# Refining a nanobody against a bacterial plasmid-related protein

Target, a plasmid-related protein from bacteria: MSIITCDTPRCALDESAWRALCETAAAQAMKGCGLSHDYYVERFSSAIDTQLGRLPESQRAQALQIAQKWDYATPAARQEAQDWNAENGYCSHGIELGYCPAGCDSY

Starting nanobody, numbered sequentially along its chain: QLQLVESGGGLVQAGGSMRLSCAASGSTGDYRQGWHRQAPGKQRELVAAIRHLVPMYDDSVKGRFTISRDNTKNTVYLQMNSLKVEDTAVYYCARDSAYGYHFPYWGQGTQVTVSS

The predicted pose of the binder on its target:
Amino acid sequence: MSIITCDTPRCALDESAWRALCETAAAQAMKGCGLSHDYYVERFSSAIDTQLGRLPESQRAQALQIAQKWDYATPAARQEAQDWNAENGYCSHGIELGYCPAGCDSY
Amino acid sequence: QLQLVESGGGLVQAGGSMRLSCAASGSTGDYRQGWHRQAPGKQRELVAAIRHLVPMYDDSVKGRFTISRDNTKNTVYLQMNSLKVEDTAVYYCARDSAYGYHFPYWGQGTQVTVSS
């Protein structure tokens, strides 16, 4: 009788390593963001997209779910937010025009 | 209907500390929550906000203020340390959309007065 186990790397995401990677990516993305949530989300999510491509496809859904704890947003969701900003008087940092410290405050 | 109730404000000497609390009722979902303040004659300004594990701060309070959230109590806290007279304002708890400025829910505000 053989003992069957599913402990190969392809069967389960290493959650602690992935959380640590998310923490590191978030710390890097926060540099220079001030209060701009949209700018942080763009930088963090872009870094996570790169790392997702290195994971087996079977692990990506769980990895995405975990990354959402650091406000991961898909490329489509980020584009939708930028379209909304452009239509509603916000700069690409998600800050009301005239109030953005990054130089979007020319009003 | 969502309600936000602030507490913890009052009078404090410069250099002192104070913790504000914002309790939410009827709250569901995962929104960006934050603290704004309005000093007399000034526009209301965002001071700190948090969504999930990601806090953000205005430069004027960075290193002195800490925002945190206790999801089991539906409560967001603002720990304010090394308070300055310039921090005197009415502080409002608010909830914003992650995608910009939907019509945010606001509390009634709590006065924080920092005396020299």

All structures and effects on binding described here are computational predictions, not measurements.

## Step 1

Q: What happens when the starting binder takes Y57L in CDR2 and Y99I in CDR3?

A: The pair is predicted to be tolerated, with no clear gain, so the start remains the working design. Either side chain at 57 only grazes target G34 and L35. Binder position 99 loses its contact with target A81, while binder Y101 picks up target H37.

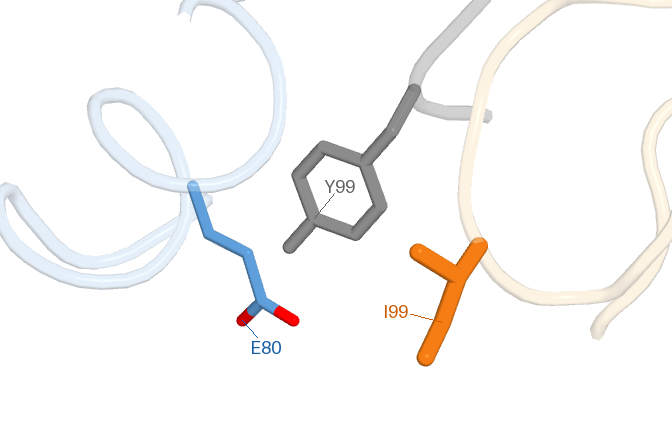
Y99I near target E80, with the old binder laid onto the new pose, the old side chain gray, the new one orange and the target blue. Throughout, dashed lines are the polar contacts of just the one model drawn; the description keeps to bonds found in a majority of the models.

## Step 2

Q: How do V54M and M56L in CDR2 fare together?

A: Computed binding goes down, and no reliable pose emerges. In the working design, binder V54 lies against target M30, Y40 and W70, while binder M56 spans target M30, L35, S36, H37 and Y40. Both replacements stay hydrophobic, suggesting that shape also matters.

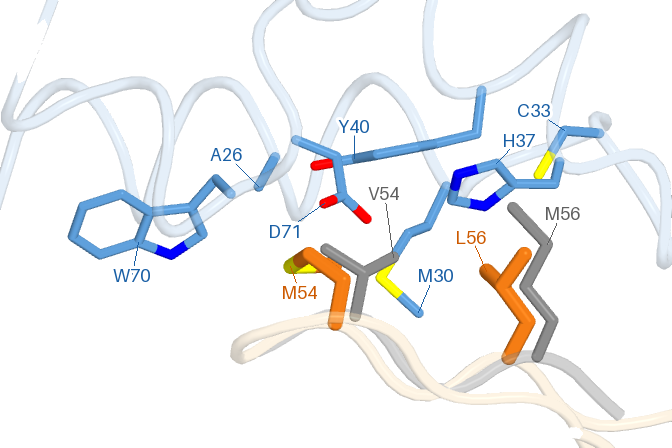
V54M and M56L with target M30, H37, Y40 and W70.

## Step 3

Q: What about M56S with D58M, also in CDR2?

A: This is computed to be unfavorable, and the binder's placement becomes uncertain. Serine is probably too small to cover methionine's patch, but binder D58, which rests on target L35, changes too, so neither replacement takes sole blame.

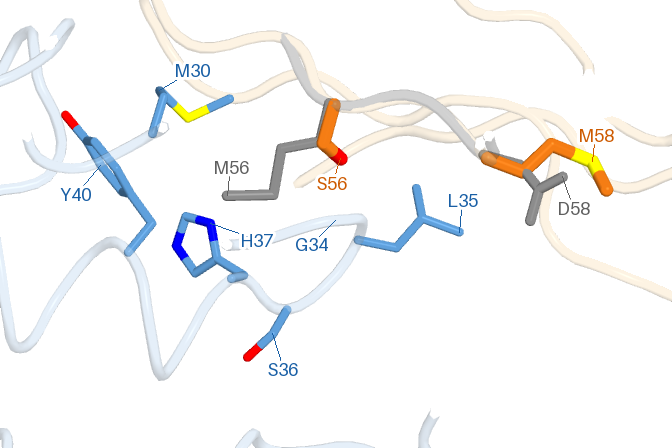
M56S and D58M laid onto the earlier pose, near target M30, L35, H37 and Y40.

## Step 4

Q: What does A98E in CDR3 do?

A: Predicted binding is essentially unchanged, and the replacement is not kept. Neither alanine nor glutamate holds a lasting target contact, which may explain why the charge matters little. Binder Y99 gains a contact with target W84 without evident benefit.

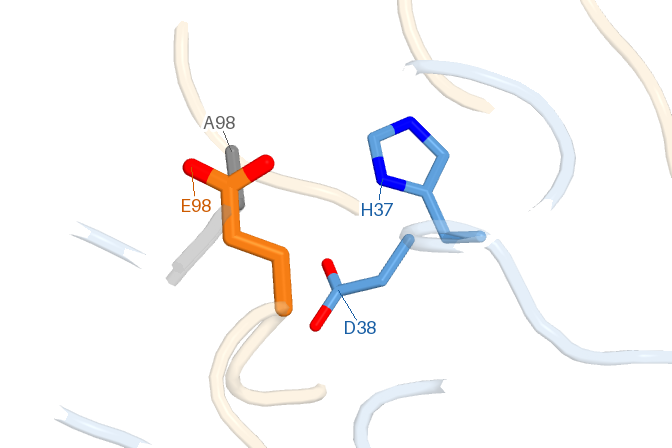
A98E near target H37 and D38.

## Step 5

Q: How does the binder respond to H52N in CDR2 plus S97G and H102R in CDR3?

A: Computed binding goes up, making this the working design. Where binder H102 had no steady partner, arginine lies against target W84 and Y90 and hydrogen-bonds to target N85. Binder N52 keeps the hydrogen bond to target D71 but loses one to the target Q68 backbone; position 97 stays out of contact. Arginine's flat, charged tip suits aromatic rings, though its contribution is not isolated.

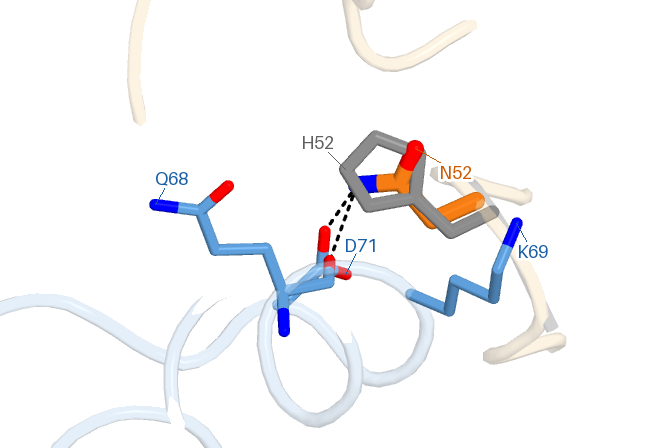
H52N with target Q68, K69 and D71.

## Step 6

Q: What follows from R32P, Y57L and Y101T, one in each CDR?

A: The set is predicted to be severely damaging and yields no dependable pose. Binder R32 normally touches target H37 and hydrogen-bonds to the target L35 backbone, while binder Y101 contacts target L35, G94 and I95. Proline may distort CDR1, and threonine lacks tyrosine's reach.

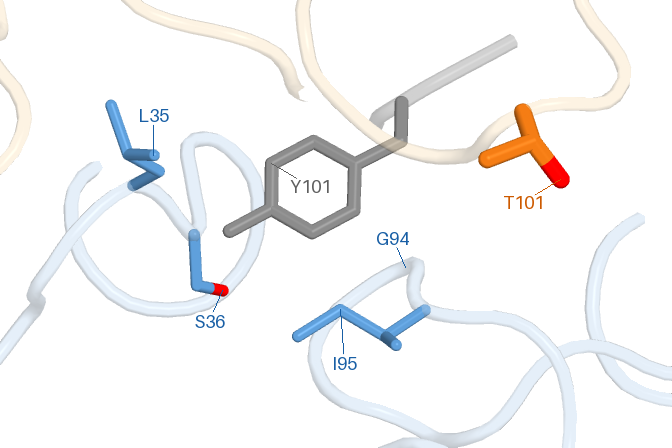
Y101T laid onto the earlier pose, near target L35, S36, G94 and I95.

## Step 7

Q: And R51S and N52D in CDR2, with Y99Q in CDR3?

A: The variant is predicted to bind worse and cannot be placed reliably. R51S removes a salt bridge to target D71, and N52D puts a negative charge beside that same acid, a plausible source of repulsion. Replacing binder Y99, now against target H37, may also contribute.

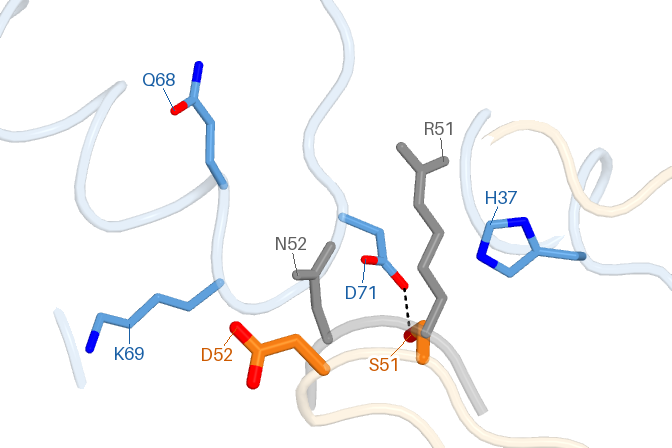
R51S and N52D with target H37, Q68, K69 and D71.

## Step 8

Q: What is the effect of P55I alone in CDR2?

A: It is predicted to be highly advantageous and joins the working design. Both side chains merely brush target M30, so direct contact does not explain the gain. Removing proline's backbone constraint may let the loop settle differently. Binder V54 now reaches target D71 and binder R102 forms a salt bridge with target D38, while binder Y101 leaves target L35.

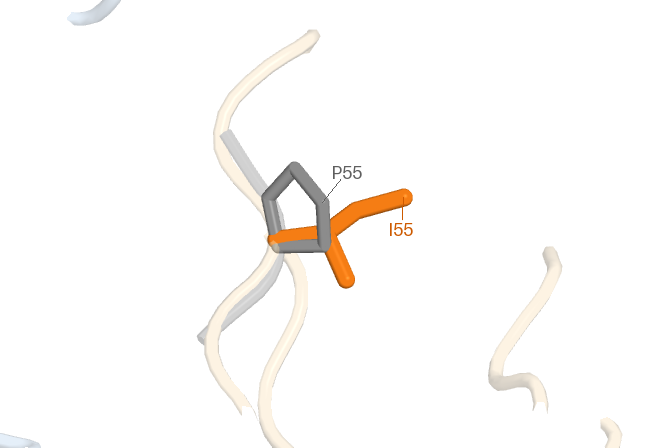
P55I, with no target residue close enough to be drawn.

## Step 9

Q: How does G100T in CDR3 compare?

A: Computed binding holds level, so glycine stays. Threonine touches target W84 where glycine had no stable contact, showing that an added contact need not improve the prediction.

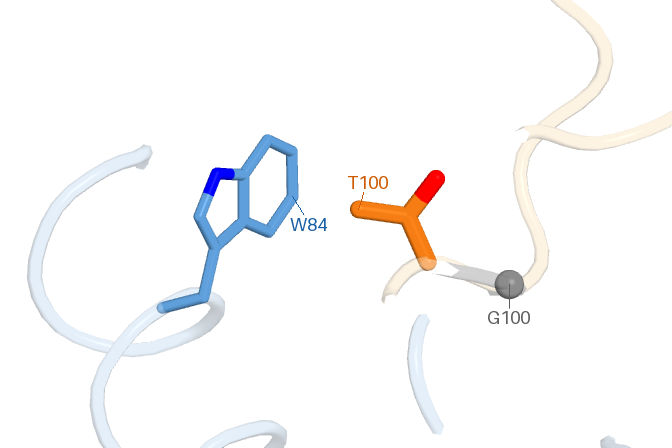
G100T with target W84.

## Step 10

Q: What comes of R32T in CDR1 with V54A and D58G in CDR2?

A: Computed binding drops sharply, leaving no trustworthy pose. All three side chains shrink where they meet the target: binder R32 at target L35 and H37, V54 at target Y40, W70 and D71, and D58 at target L35. Lost packing is a likely cause, though the shares are unknown.

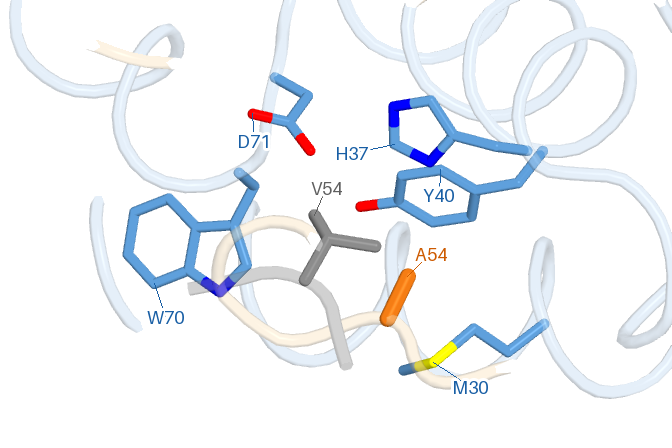
V54A with target M30, Y40, W70 and D71.

## Step 11

Q: What does N52Y in CDR2 bring?

A: It is computed to be unfavorable. Tyrosine rests against target K69 and D71 but lacks asparagine's hydrogen bond to D71, and binder R32 loses its bond to the target L35 backbone. Histidine and asparagine both bond to D71, suggesting that a more compact donor fits here.

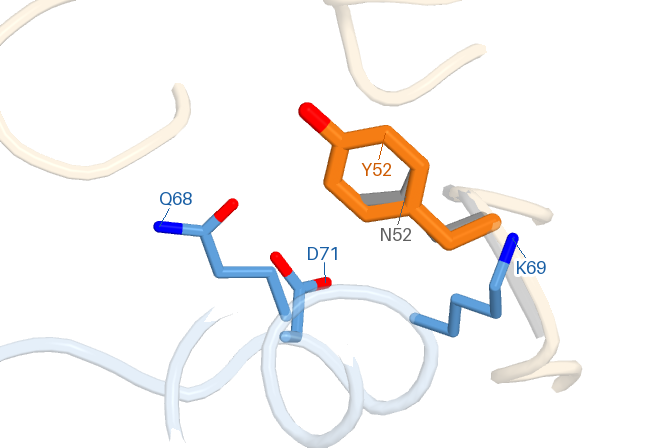
N52Y with target Q68, K69 and D71.

## Step 12

Q: How does M56I in CDR2 turn out?

A: The variant is predicted to bind far worse. Isoleucine keeps target M30 and L35 but loses S36, H37 and Y40. Hydrogen bonds from binder R32 to target L35 and binder R102 to target N85 also disappear. Methionine's long, flexible chain apparently fits where a branched one cannot.

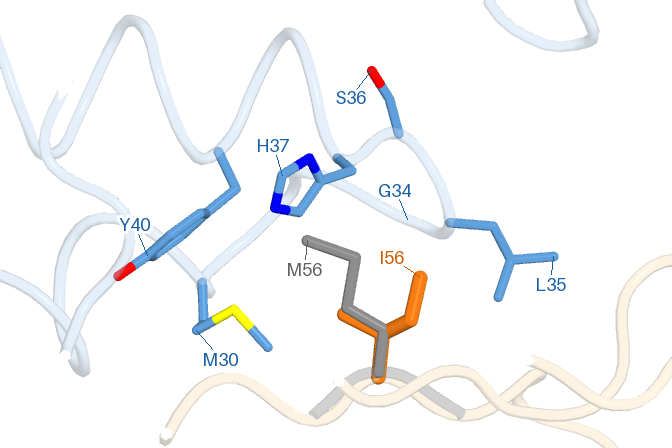
M56I with target M30, L35, S36, H37 and Y40.

## Step 13

Q: What if the binder takes R32Y in CDR1 and M56Y in CDR2?

A: This is computed to be strongly unfavorable, with the pose left unresolved. A rigid ring may crowd methionine's site around target M30, H37 and Y40, although the other tyrosine, replacing an arginine beside target H37, could share responsibility.

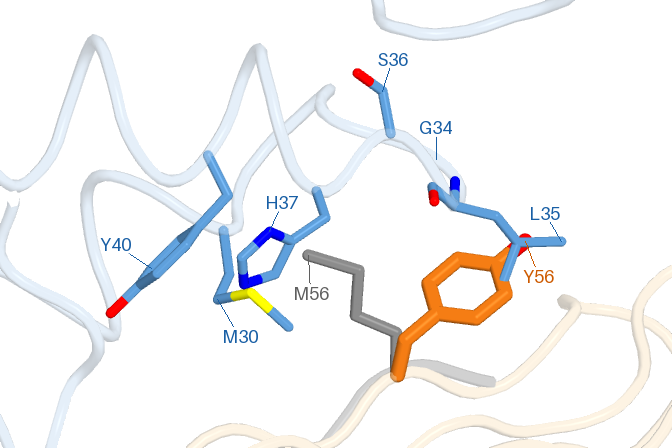
M56Y laid onto the earlier pose, near target M30, L35, H37 and Y40.

## Step 14

Q: What results from R32L in CDR1 with Y101E in CDR3?

A: The pair is predicted to bind better and enters the working design. Binder L32 keeps target H37 without arginine's bond to the target L35 backbone, so that bond appears dispensable. Binder position 101 trades packing against target D38 for a glancing contact with target W84. Binder M56 also loses target Y40, and binder R102 loses target W84. These contacts do not explain the improvement.

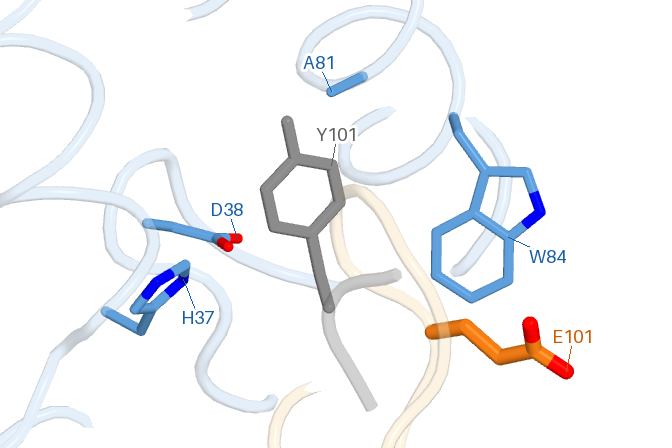
Y101E with target H37, D38, A81 and W84.

## Step 15

Q: Where do R51K and I55P in CDR2 lead?

A: Computed binding goes down steeply. Lysine touches target H37 and D71 but forms no salt bridge, despite its charge. Neighboring contacts shift: binder V54 trades target D71 for M30, and binder M56 trades target M30 for Y40. Restoring proline reverses step 8, so lysine cannot be singled out.

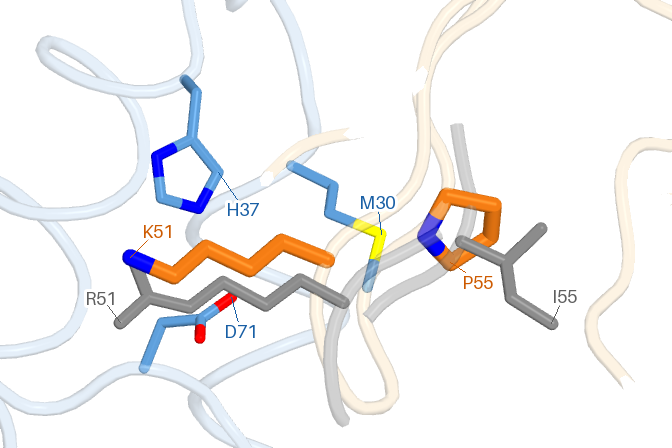
R51K and I55P with target M30, H37 and D71.

## Step 16

Q: What happens with V54P and Y57L in CDR2?

A: They are predicted to be very damaging. Proline retains target Y40 and W70 but loses D71, while position 57 still only skims target L35. New contacts from binder R51 to target H37 and binder N52 to target D71 do not compensate. Since Y57L is tolerated within step 1, proline's constraint on the loop is the likelier cause.

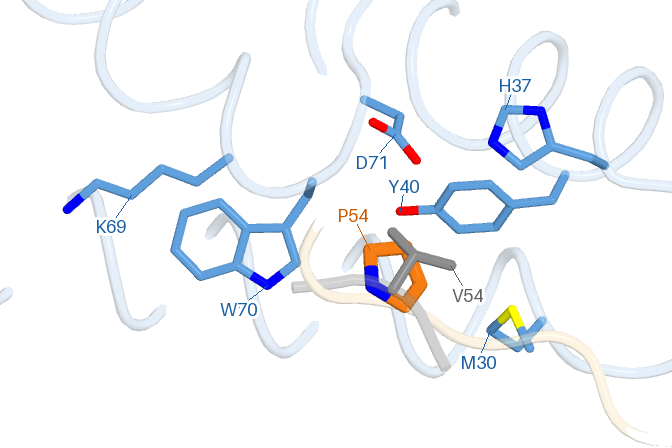
V54P with target Y40, K69, W70 and D71.

## What this target wants from a binder

The best design comes from step 14 and carries R32L, H52N, P55I, S97G, Y101E and H102R. It is predicted to bind far better than the start, with moderate confidence in the modelled interface.

Final sequence: QLQLVESGGGLVQAGGSMRLSCAASGSTGDYLQGWHRQAPGKQRELVAAIRNLVIMYDDSVKGRFTISRDNTKNTVYLQMNSLKVEDTAVYYCARDGAYGERFPYWGQGTQVTVSS

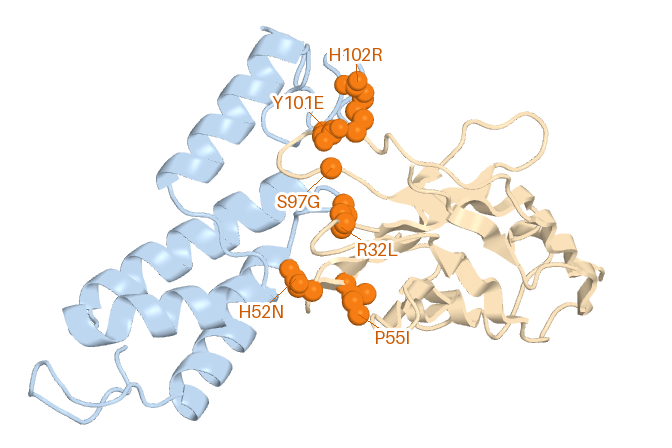
The final complex, with the target pale blue, the binder pale orange and side chains that differ from the start as orange spheres.

The predictions favor an interface carried by CDR2. On its polar side, they favor arginine at binder position 51 for a salt bridge to target D71, and a compact hydrogen-bond donor at 52 for the same acid. Binder L53, never varied, pairs backbones with target K69 and lies against target W70.

On the hydrophobic side, they favor valine at binder position 54 against target Y40 and W70, isoleucine over proline at 55, and flexible methionine at 56 across target M30, L35, S36 and H37. Around this core, binder L32 meets target H37, binder L46 and D58 meet target L35, and binder R102 reaches target Y90.

The predictions argue most directly against tyrosine at binder position 52, proline at 55 and isoleucine at 56. Combined replacements also caution against proline at 32 or 54, resizing the side chains at 54 and 56, and giving up the salt bridge to target D71.